The target is a bacteriocin immunity protein from Dialister.

Target sequence: MDSGMYTEREMQCVKEGMGAVRSVLSGTDTEAKRRLLFYLDWYMDPYYKQDISGIKNDLKEILEKVAVSPEEEDIIDEALHLLEGYTDPPYPILAAYWGNLSEKHKPKALYLLQGAG

Starting nanobody, numbered sequentially rather than by an antibody scheme: QVQLVETGGGLVQPGGSLRLSCTASGFPFFLAHMNWVRQAPGKGLEWLSGISSMGSLTFYADSVKGRFTISRDNAKNTLYLQMNSLQPDDTAVYFCARGAMGPLDLREGYWGQGTQVTVSS

Predicted complex (target, then binder):
């Protein structure tokens, strides 16, 4: 299948719970990570009226961990962008580990840590 | 009142290039993933490309991979599609869409009105 979007697997992953989401995003399947992050871009968008209030803090923690991990550049970019767009300070994991980020990504991390949202 | 306005279509010779634009208003564009889709005469909708809200993830259908490039400028609320190596089979109305799970939907507020691209020798 040549789809460049997400599949039913991403929806099922979120339905199974944050443990499943953590497992995918901490795993080794880079394309699965990309699809899940793209799905979250839809899922967390208030325009689509998904009630994420019960899991928002878990998603924030997971995304912070991805952002400071040794991931592909676009995966780190997306984690930081989802944090900026859909979550609120504080970012304790980002604050503790932002030194792991490349020079490209450090300005975004500092922006988030200053609470400029 | 969500609005998506596509521009940049036209008549082009085979092998040519066009750049489509989609200007968005009425919603926080930087929070939305966006897509390009097309509809050729007498055919169903074909998804072409998608881009995450901040532009870091891009996705392409195999039919356009390597020839088309999606991008966005969140400061200008604008989505782009650079189309190279156009062939007659690319003739269609091209739409931008704020994506949703499930079937693509041309209802007002989720899609633009489209821009015609015609590739003809």
């Amino acid at each position: 299948m040549d789809s460049g979007m997400y599949t039913e697997r991403e929806m099922q992953c979120v339905k199974e719970g944050m443990g499943a989401v953590r497992s995918v995003l901490s795993g080794t399947d880079t394309e699965a990570k990309r699809r899940l992050l793209f799905y979250l871009d839809w899922y967390m968008d208030p325009y689509y009226k998904q009630d994420i209030s019960g899991i928002k803090n878990d998603l924030k923690e997971i995304l912070e961990k991805v952002a400071v991990s040794p991931e592909e550049e676009d995966i780190i970019d997306e984690a930081l962008h989802l944090l900026e767009g859909y979550t609120d300070p504080p970012y304790p994991i980002l604050a503790a580990y932002w030194g792991n980020l490349s020079e490209k990504h450090k300005p975004k991390a500092l922006y988030l840590l200053q609470g400029a949202g | 009142q969500v609005q998506l306005v596509e521009t940049g279509g036209g008549l082009v010779q085979p092998g040519g290039s066009l750049r489509l634009s989609c200007t968005a208003s009425g919603f926080p564009f930087f929070l939305a993933h966006m897509n390009w889709v097309r509809q050729a005469p007498g055919k169903g909708l074909e998804w072409l490309s998608g881009i995450s809200s901040m532009g870091s993830l891009t996705f392409y259908a195999d039919s356009v991979k390597g020839r088309f490039t999606i991008s966005r400028d969140n400061a200008k609320n604008t989505l782009y599609l650079q189309m190279n190596s156009l062939q007659p089979d690319d003739t269609a109305v091209y739409f931008c869409a704020r994506g949703a799970m499930g079937p693509l939907d041309l209802r007002e507020g989720y899609w633009g009105q489209g821009t015609q691209v015609t590739v003809s020798s």

All structures and binding outcomes here are computed, not measured.

## Mutant 1: His33Trp

Q: The binder's His33, in CDR1, rests against target Phe38. Which way does predicted affinity move with His33Trp?

A: Downward from the starting design, which remains the baseline. No reliable pose emerges, but tryptophan may be too bulky here.

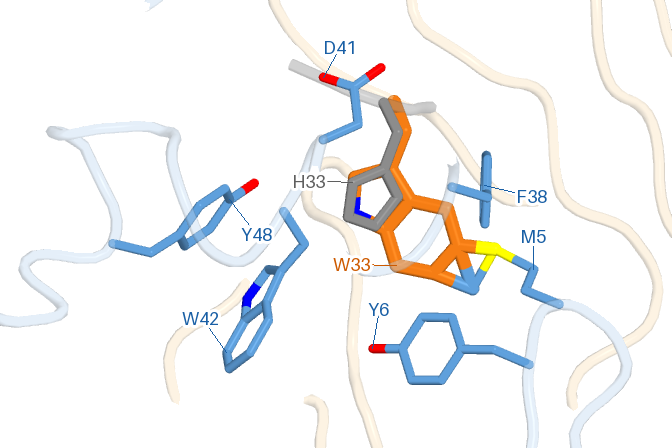
His33Trp near target Phe38 and Trp42, with the old side chain gray, the new one orange and target residues blue. In every panel, a dashed line is a polar contact in that particular model; a bond that most other predictions lack is treated as absent in the text.

## Mutant 2: Ser56Gly

Q: Ser56, in CDR2, grazes target Asp74 and Asp77. Does Ser56Gly leave predicted binding unchanged?

A: No, it probably goes down. The pose is uncertain, so contacts cannot say why.

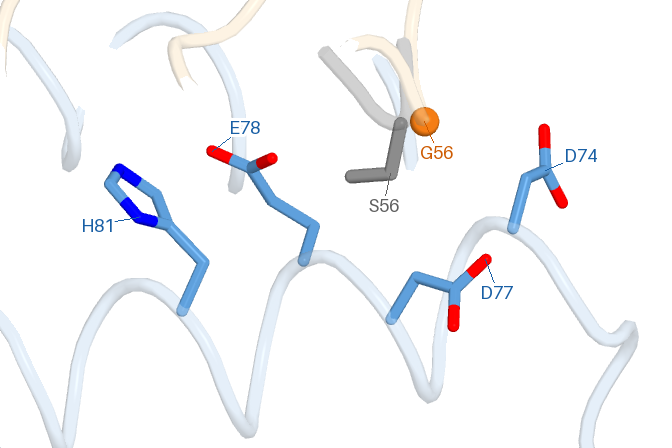
Ser56Gly near target Asp74 and Asp77.

## Mutant 3: Gly99Phe

Q: Gly99, in CDR3, has no consistent target contact. Is predicted binding better after Gly99Phe, or not?

A: Not better; about the same, so glycine stays. There is no dependable pose to interpret.

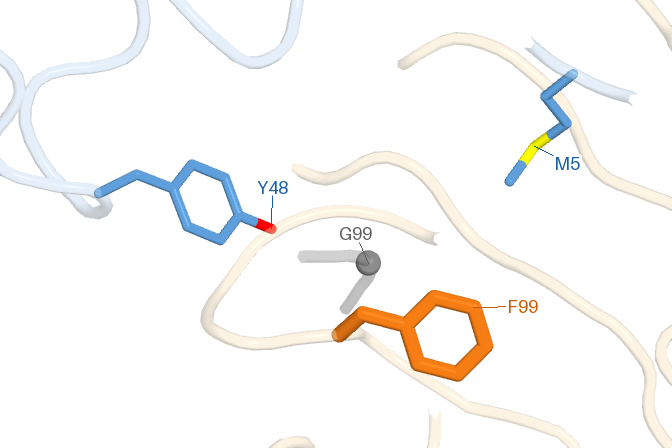
Gly99Phe near target Met5 and Tyr48.

## Mutant 4: His33Ile

Q: Binder His33 leans on target Phe38 alone. Is His33Ile predicted to bind worse than the baseline?

A: No, far better, and it becomes the baseline. The binder shifts: Ile33 meets target Phe38, Asp41 and Trp42, while binder Phe59 gains target Arg34 and Arg35. A compact, branched hydrophobic side chain apparently suits this aromatic patch.

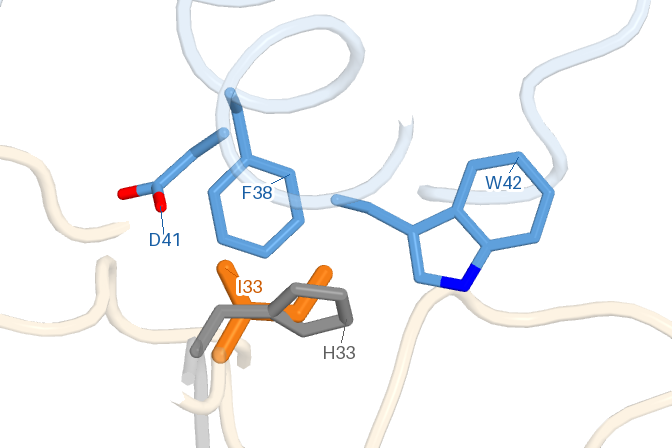
His33Ile with target Phe38, Asp41 and Trp42.

## Mutant 5: Ser53Asn

Q: Ser53, in CDR2, hydrogen-bonds to target Asp41 and His81. Does Ser53Asn compromise predicted binding?

A: Yes, it does. Asn53 touches His81 but loses those bonds, and in the shifted pose binder Ile33 leaves target Trp42. The larger amide probably cannot fit where the hydroxyl does.

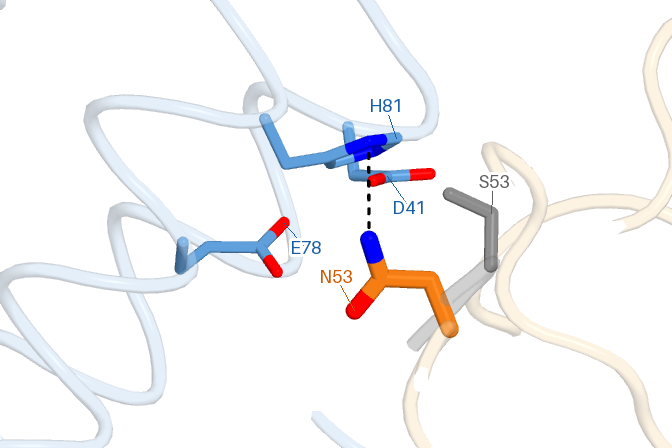
Ser53Asn with target Asp41, Glu78 and His81.

## Mutant 6: Ser56Lys

Q: Binder Ser56 now touches target Asp77 and hydrogen-bonds to Glu78. What is the expected outcome of Ser56Lys?

A: Binding is likely much impaired relative to the baseline, and no clear pose forms. Lysine's charge complements these acids, but its length may be the obstacle.

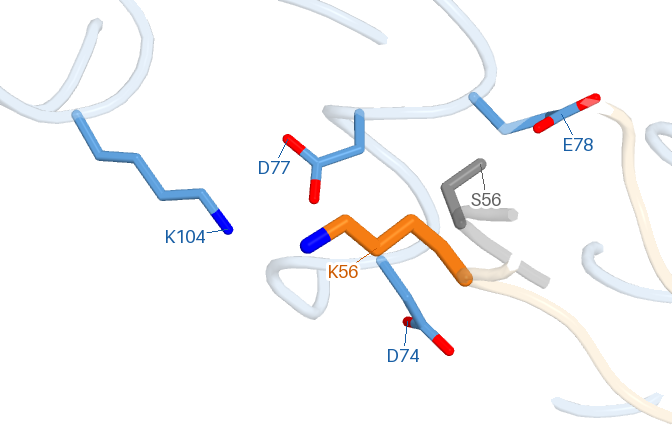
Ser56Lys near target Asp74, Asp77 and Glu78.

## Mutant 7: Phe59Tyr

Q: Phe59, in CDR2, lies against target Arg34, Arg35 and Phe38. Where does predicted affinity go with Phe59Tyr?

A: Sharply downward. The ring keeps Arg35 and Phe38 but trades Arg34 for target Met5. The added hydroxyl may be costly to bury.

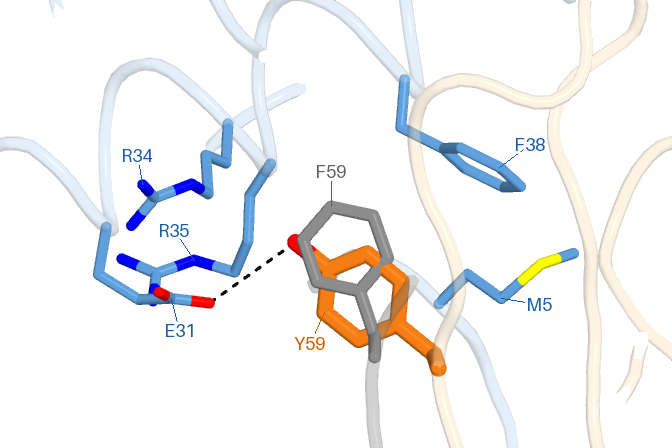
Phe59Tyr with target Met5, Arg34, Arg35 and Phe38.

## Mutant 8: Gly50Arg

Q: Gly50, in CDR2, only brushes target Phe38. Does Gly50Arg leave modelled binding unchanged?

A: No, it falls steeply. No convincing pose results; there is plausibly no room for a long, charged side chain beside Phe38.

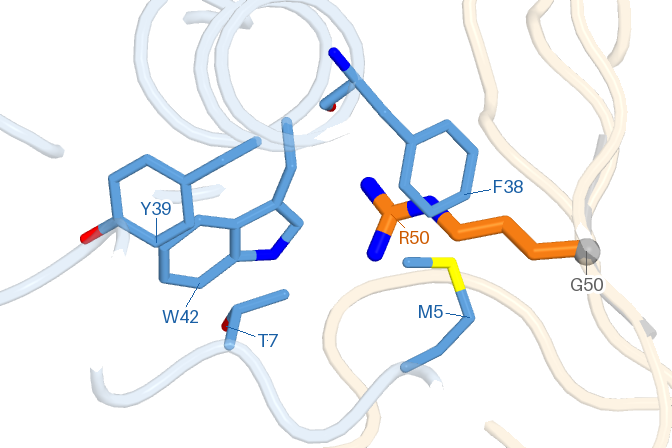
Gly50Arg laid onto the earlier design's pose, near target Met5, Phe38 and Trp42.

## Mutant 9: Leu31Asn/Met101Pro

Q: Leu31, in CDR1, skims target Asp41, Asp45 and Tyr86, while Met101, in CDR3, contacts target Met5. Is predicted binding better after Leu31Asn/Met101Pro, or not?

A: Better, yes, and both substitutions join the baseline. Asn31 makes a backbone hydrogen bond to Tyr86, and Pro101 sits against target Tyr6. The new bond or a stiffer CDR3 could help, but neither substitution is tested alone.

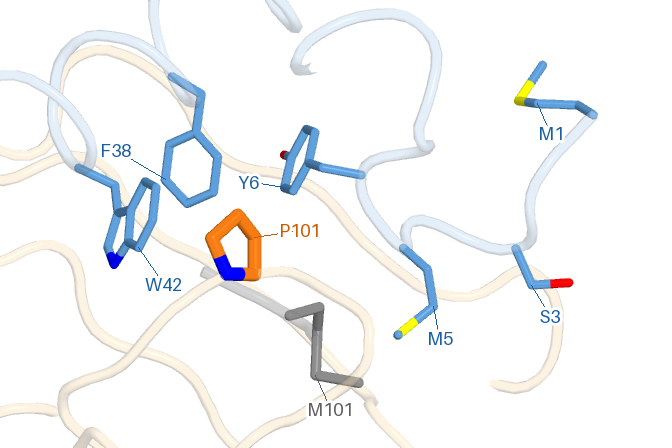
Met101Pro with target Met5 and Tyr6.

## Mutant 10: Ser53Gln

Q: Binder Ser53 still bonds to target Asp41 and His81. Is Ser53Gln predicted to bind worse than the baseline?

A: Yes, far worse. Gln53 keeps those bonds and adds one to target Tyr86, so the contacts do not explain the loss. As with asparagine, crowding is possible.

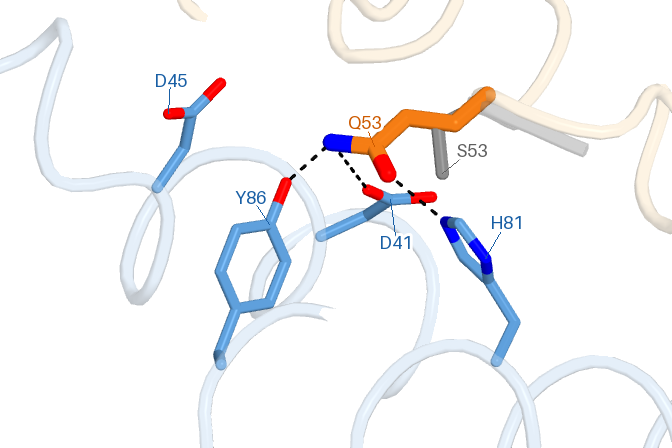
Ser53Gln with target Asp41, His81 and Tyr86.

## Mutant 11: Tyr110His

Q: Tyr110, in CDR3, rests on target Tyr47. Does Tyr110His compromise binding?

A: No, predicted binding is about the same, and the baseline keeps tyrosine. Histidine also contacts Tyr47, suggesting that either ring serves.

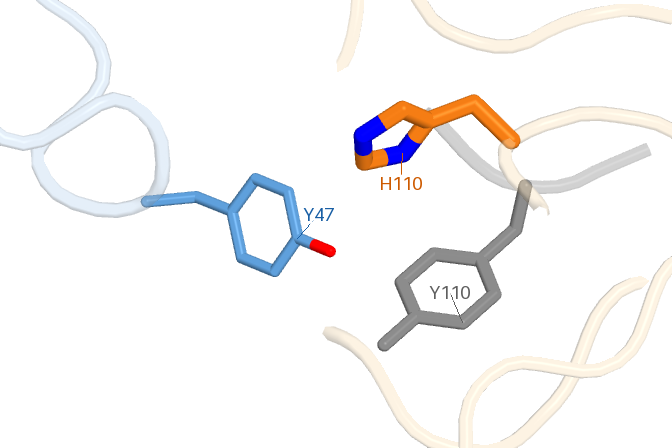
Tyr110His with target Tyr47.

## Mutant 12: Ser56Gly

Q: In this baseline, binder Ser56 contacts target Asp77 and bonds to Glu78. What is expected of Ser56Gly here?

A: Likely much weaker binding. Gly56 retains only a faint contact with target Asp74. The missing hydroxyl is the probable cause, perhaps along with a looser loop.

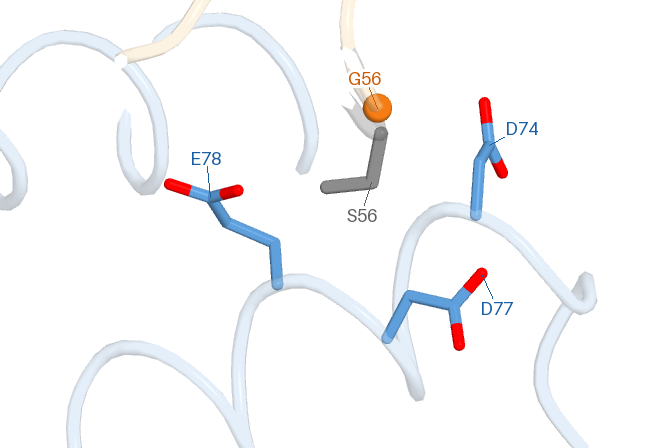
Ser56Gly with target Asp74, Asp77 and Glu78.

## Mutant 13: Leu57Arg

Q: Leu57, in CDR2, nestles among target Arg34, Leu37, Phe38, Asp74 and Glu78. Which way does Leu57Arg move predicted affinity?

A: Far downward. Arg57 forms a salt bridge with target Glu31 but keeps only Phe38 of its former neighbours. The pose shifts, and framework Trp47 loses target Gly4 and Met5. The ion pair seemingly cannot replace leucine's snug fit.

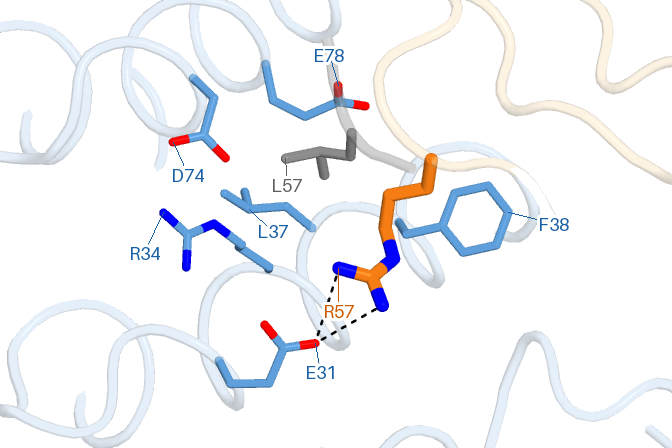
Leu57Arg with target Glu31, Arg34, Leu37 and Phe38.

## Mutant 14: Phe59Tyr

Q: Binder Phe59 still contacts target Arg34, Arg35 and Phe38. Does Phe59Tyr leave this baseline's predicted binding unchanged?

A: No, it again drops sharply. Tyr59 keeps those neighbours, adds target Met5, and hydrogen-bonds to target Glu31 and the Arg34 and Arg35 backbone. These gains leave the drop unexplained, though stripping water from the hydroxyl may cost more than the bonds return.

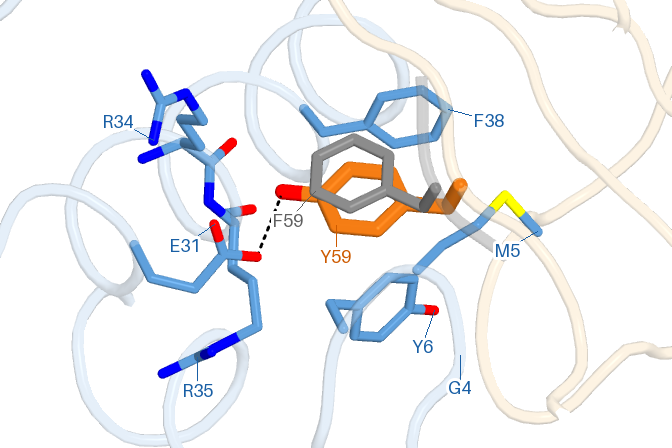
Phe59Tyr with target Glu31, Arg34, Arg35 and Phe38.

## Mutant 15: Ile33Met

Q: Binder Ile33 fits against target Phe38, Asp41 and Trp42. Is predicted binding better after Ile33Met, or not?

A: Not better; it is far worse. Met33 keeps both aromatic partners but exchanges Asp41 for target Met5. Since both side chains are hydrophobic, shape probably matters.

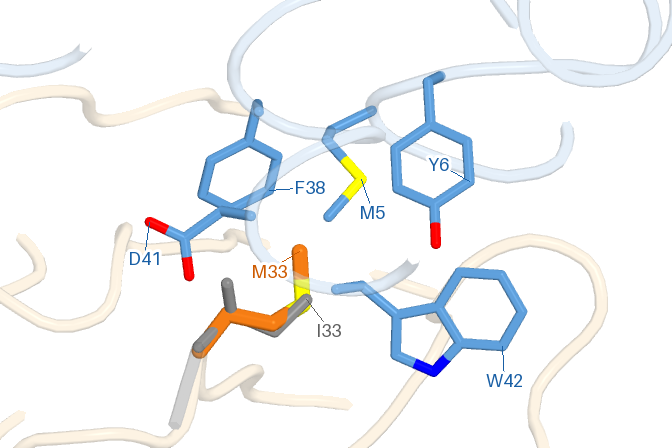
Ile33Met with target Met5, Phe38, Asp41 and Trp42.

## Mutant 16: Ser56Asp

Q: Binder Ser56 sits against target Asp77 and bonds to Glu78. Is Ser56Asp expected to bind worse than the baseline?

A: Yes, worse. Asp56 gains a hydrogen bond to target His81 but puts negative charge beside Asp77 and Glu78, which probably repel it.

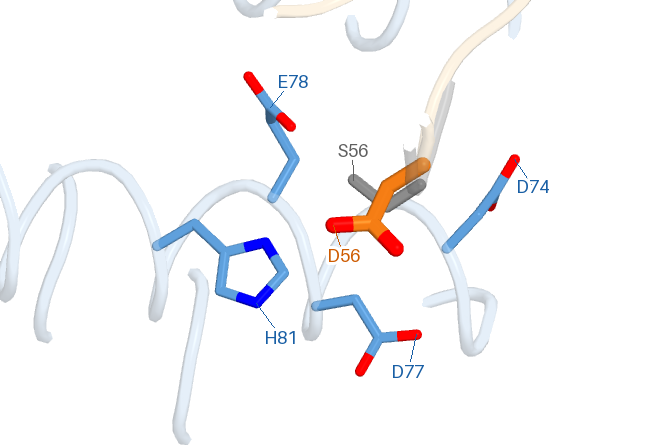
Ser56Asp with target Asp77, Glu78 and His81.

## Mutant 17: Met54Ser

Q: Met54, in CDR2, lies on target His81. Does Met54Ser compromise predicted binding?

A: It doesn't; it strengthens it, and the substitution is kept. Ser54 still touches His81 and hydrogen-bonds to target Glu78, a bond that binder Ser56 gives up. Binder Phe30 and Ser53 gain backbone hydrogen bonds to His81, suggesting that the smaller residue lets both loops settle closer.

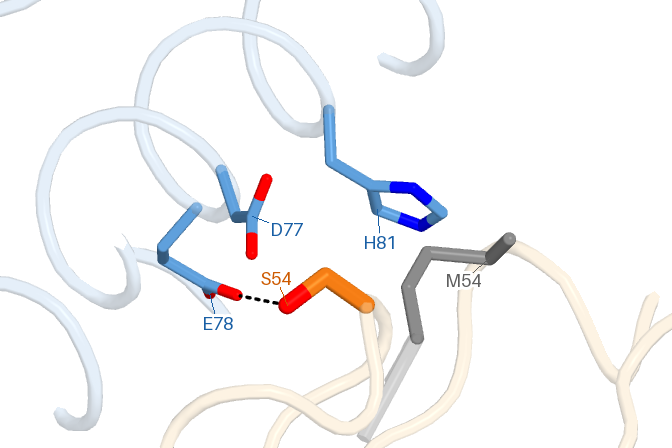
Met54Ser with target Asp77, Glu78 and His81.

## What the predictions favor

The best design carries Leu31Asn/His33Ile/Met54Ser/Met101Pro. It is predicted to bind far better than the start, with a confidently modelled interface.

Final sequence: QVQLVETGGGLVQPGGSLRLSCTASGFPFFNAIMNWVRQAPGKGLEWLSGISSSGSLTFYADSVKGRFTISRDNAKNTLYLQMNSLQPDDTAVYFCARGAPGPLDLREGYWGQGTQVTVSS

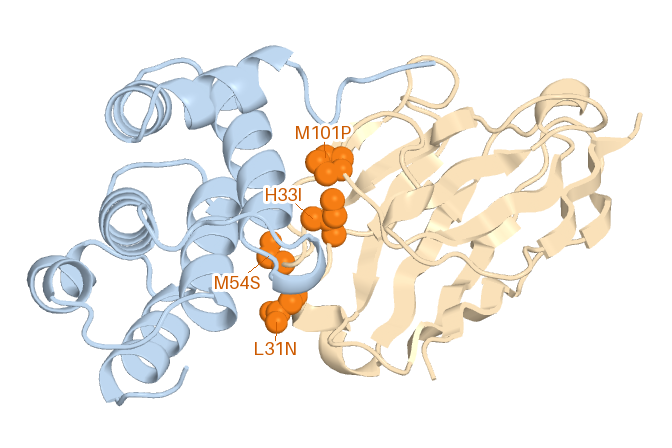
The final complex, with the target pale blue, the binder pale orange and side chains that differ from the start as orange spheres.

Around target Phe38, the predictions favor closely fitting hydrophobic side chains: binder Ile33, Leu57 and Phe59, with glycine nearby at 50. Along target Asp41, Asp77, Glu78 and His81, they favor small hydrogen-bonding groups, namely serines at binder positions 53, 54 and 56. Binder Asn31 and Pro101 are supported only as a pair, and position 110 accepts tyrosine or histidine.

In the binder, the predictions argue against tryptophan, methionine or histidine at 33, arginine at 50 or 57, amides at 53, glycine or either charge at 56, and tyrosine at 59. Extra hydrogen bonds or a salt bridge do not ensure better predicted binding here; size and shape appear to matter more.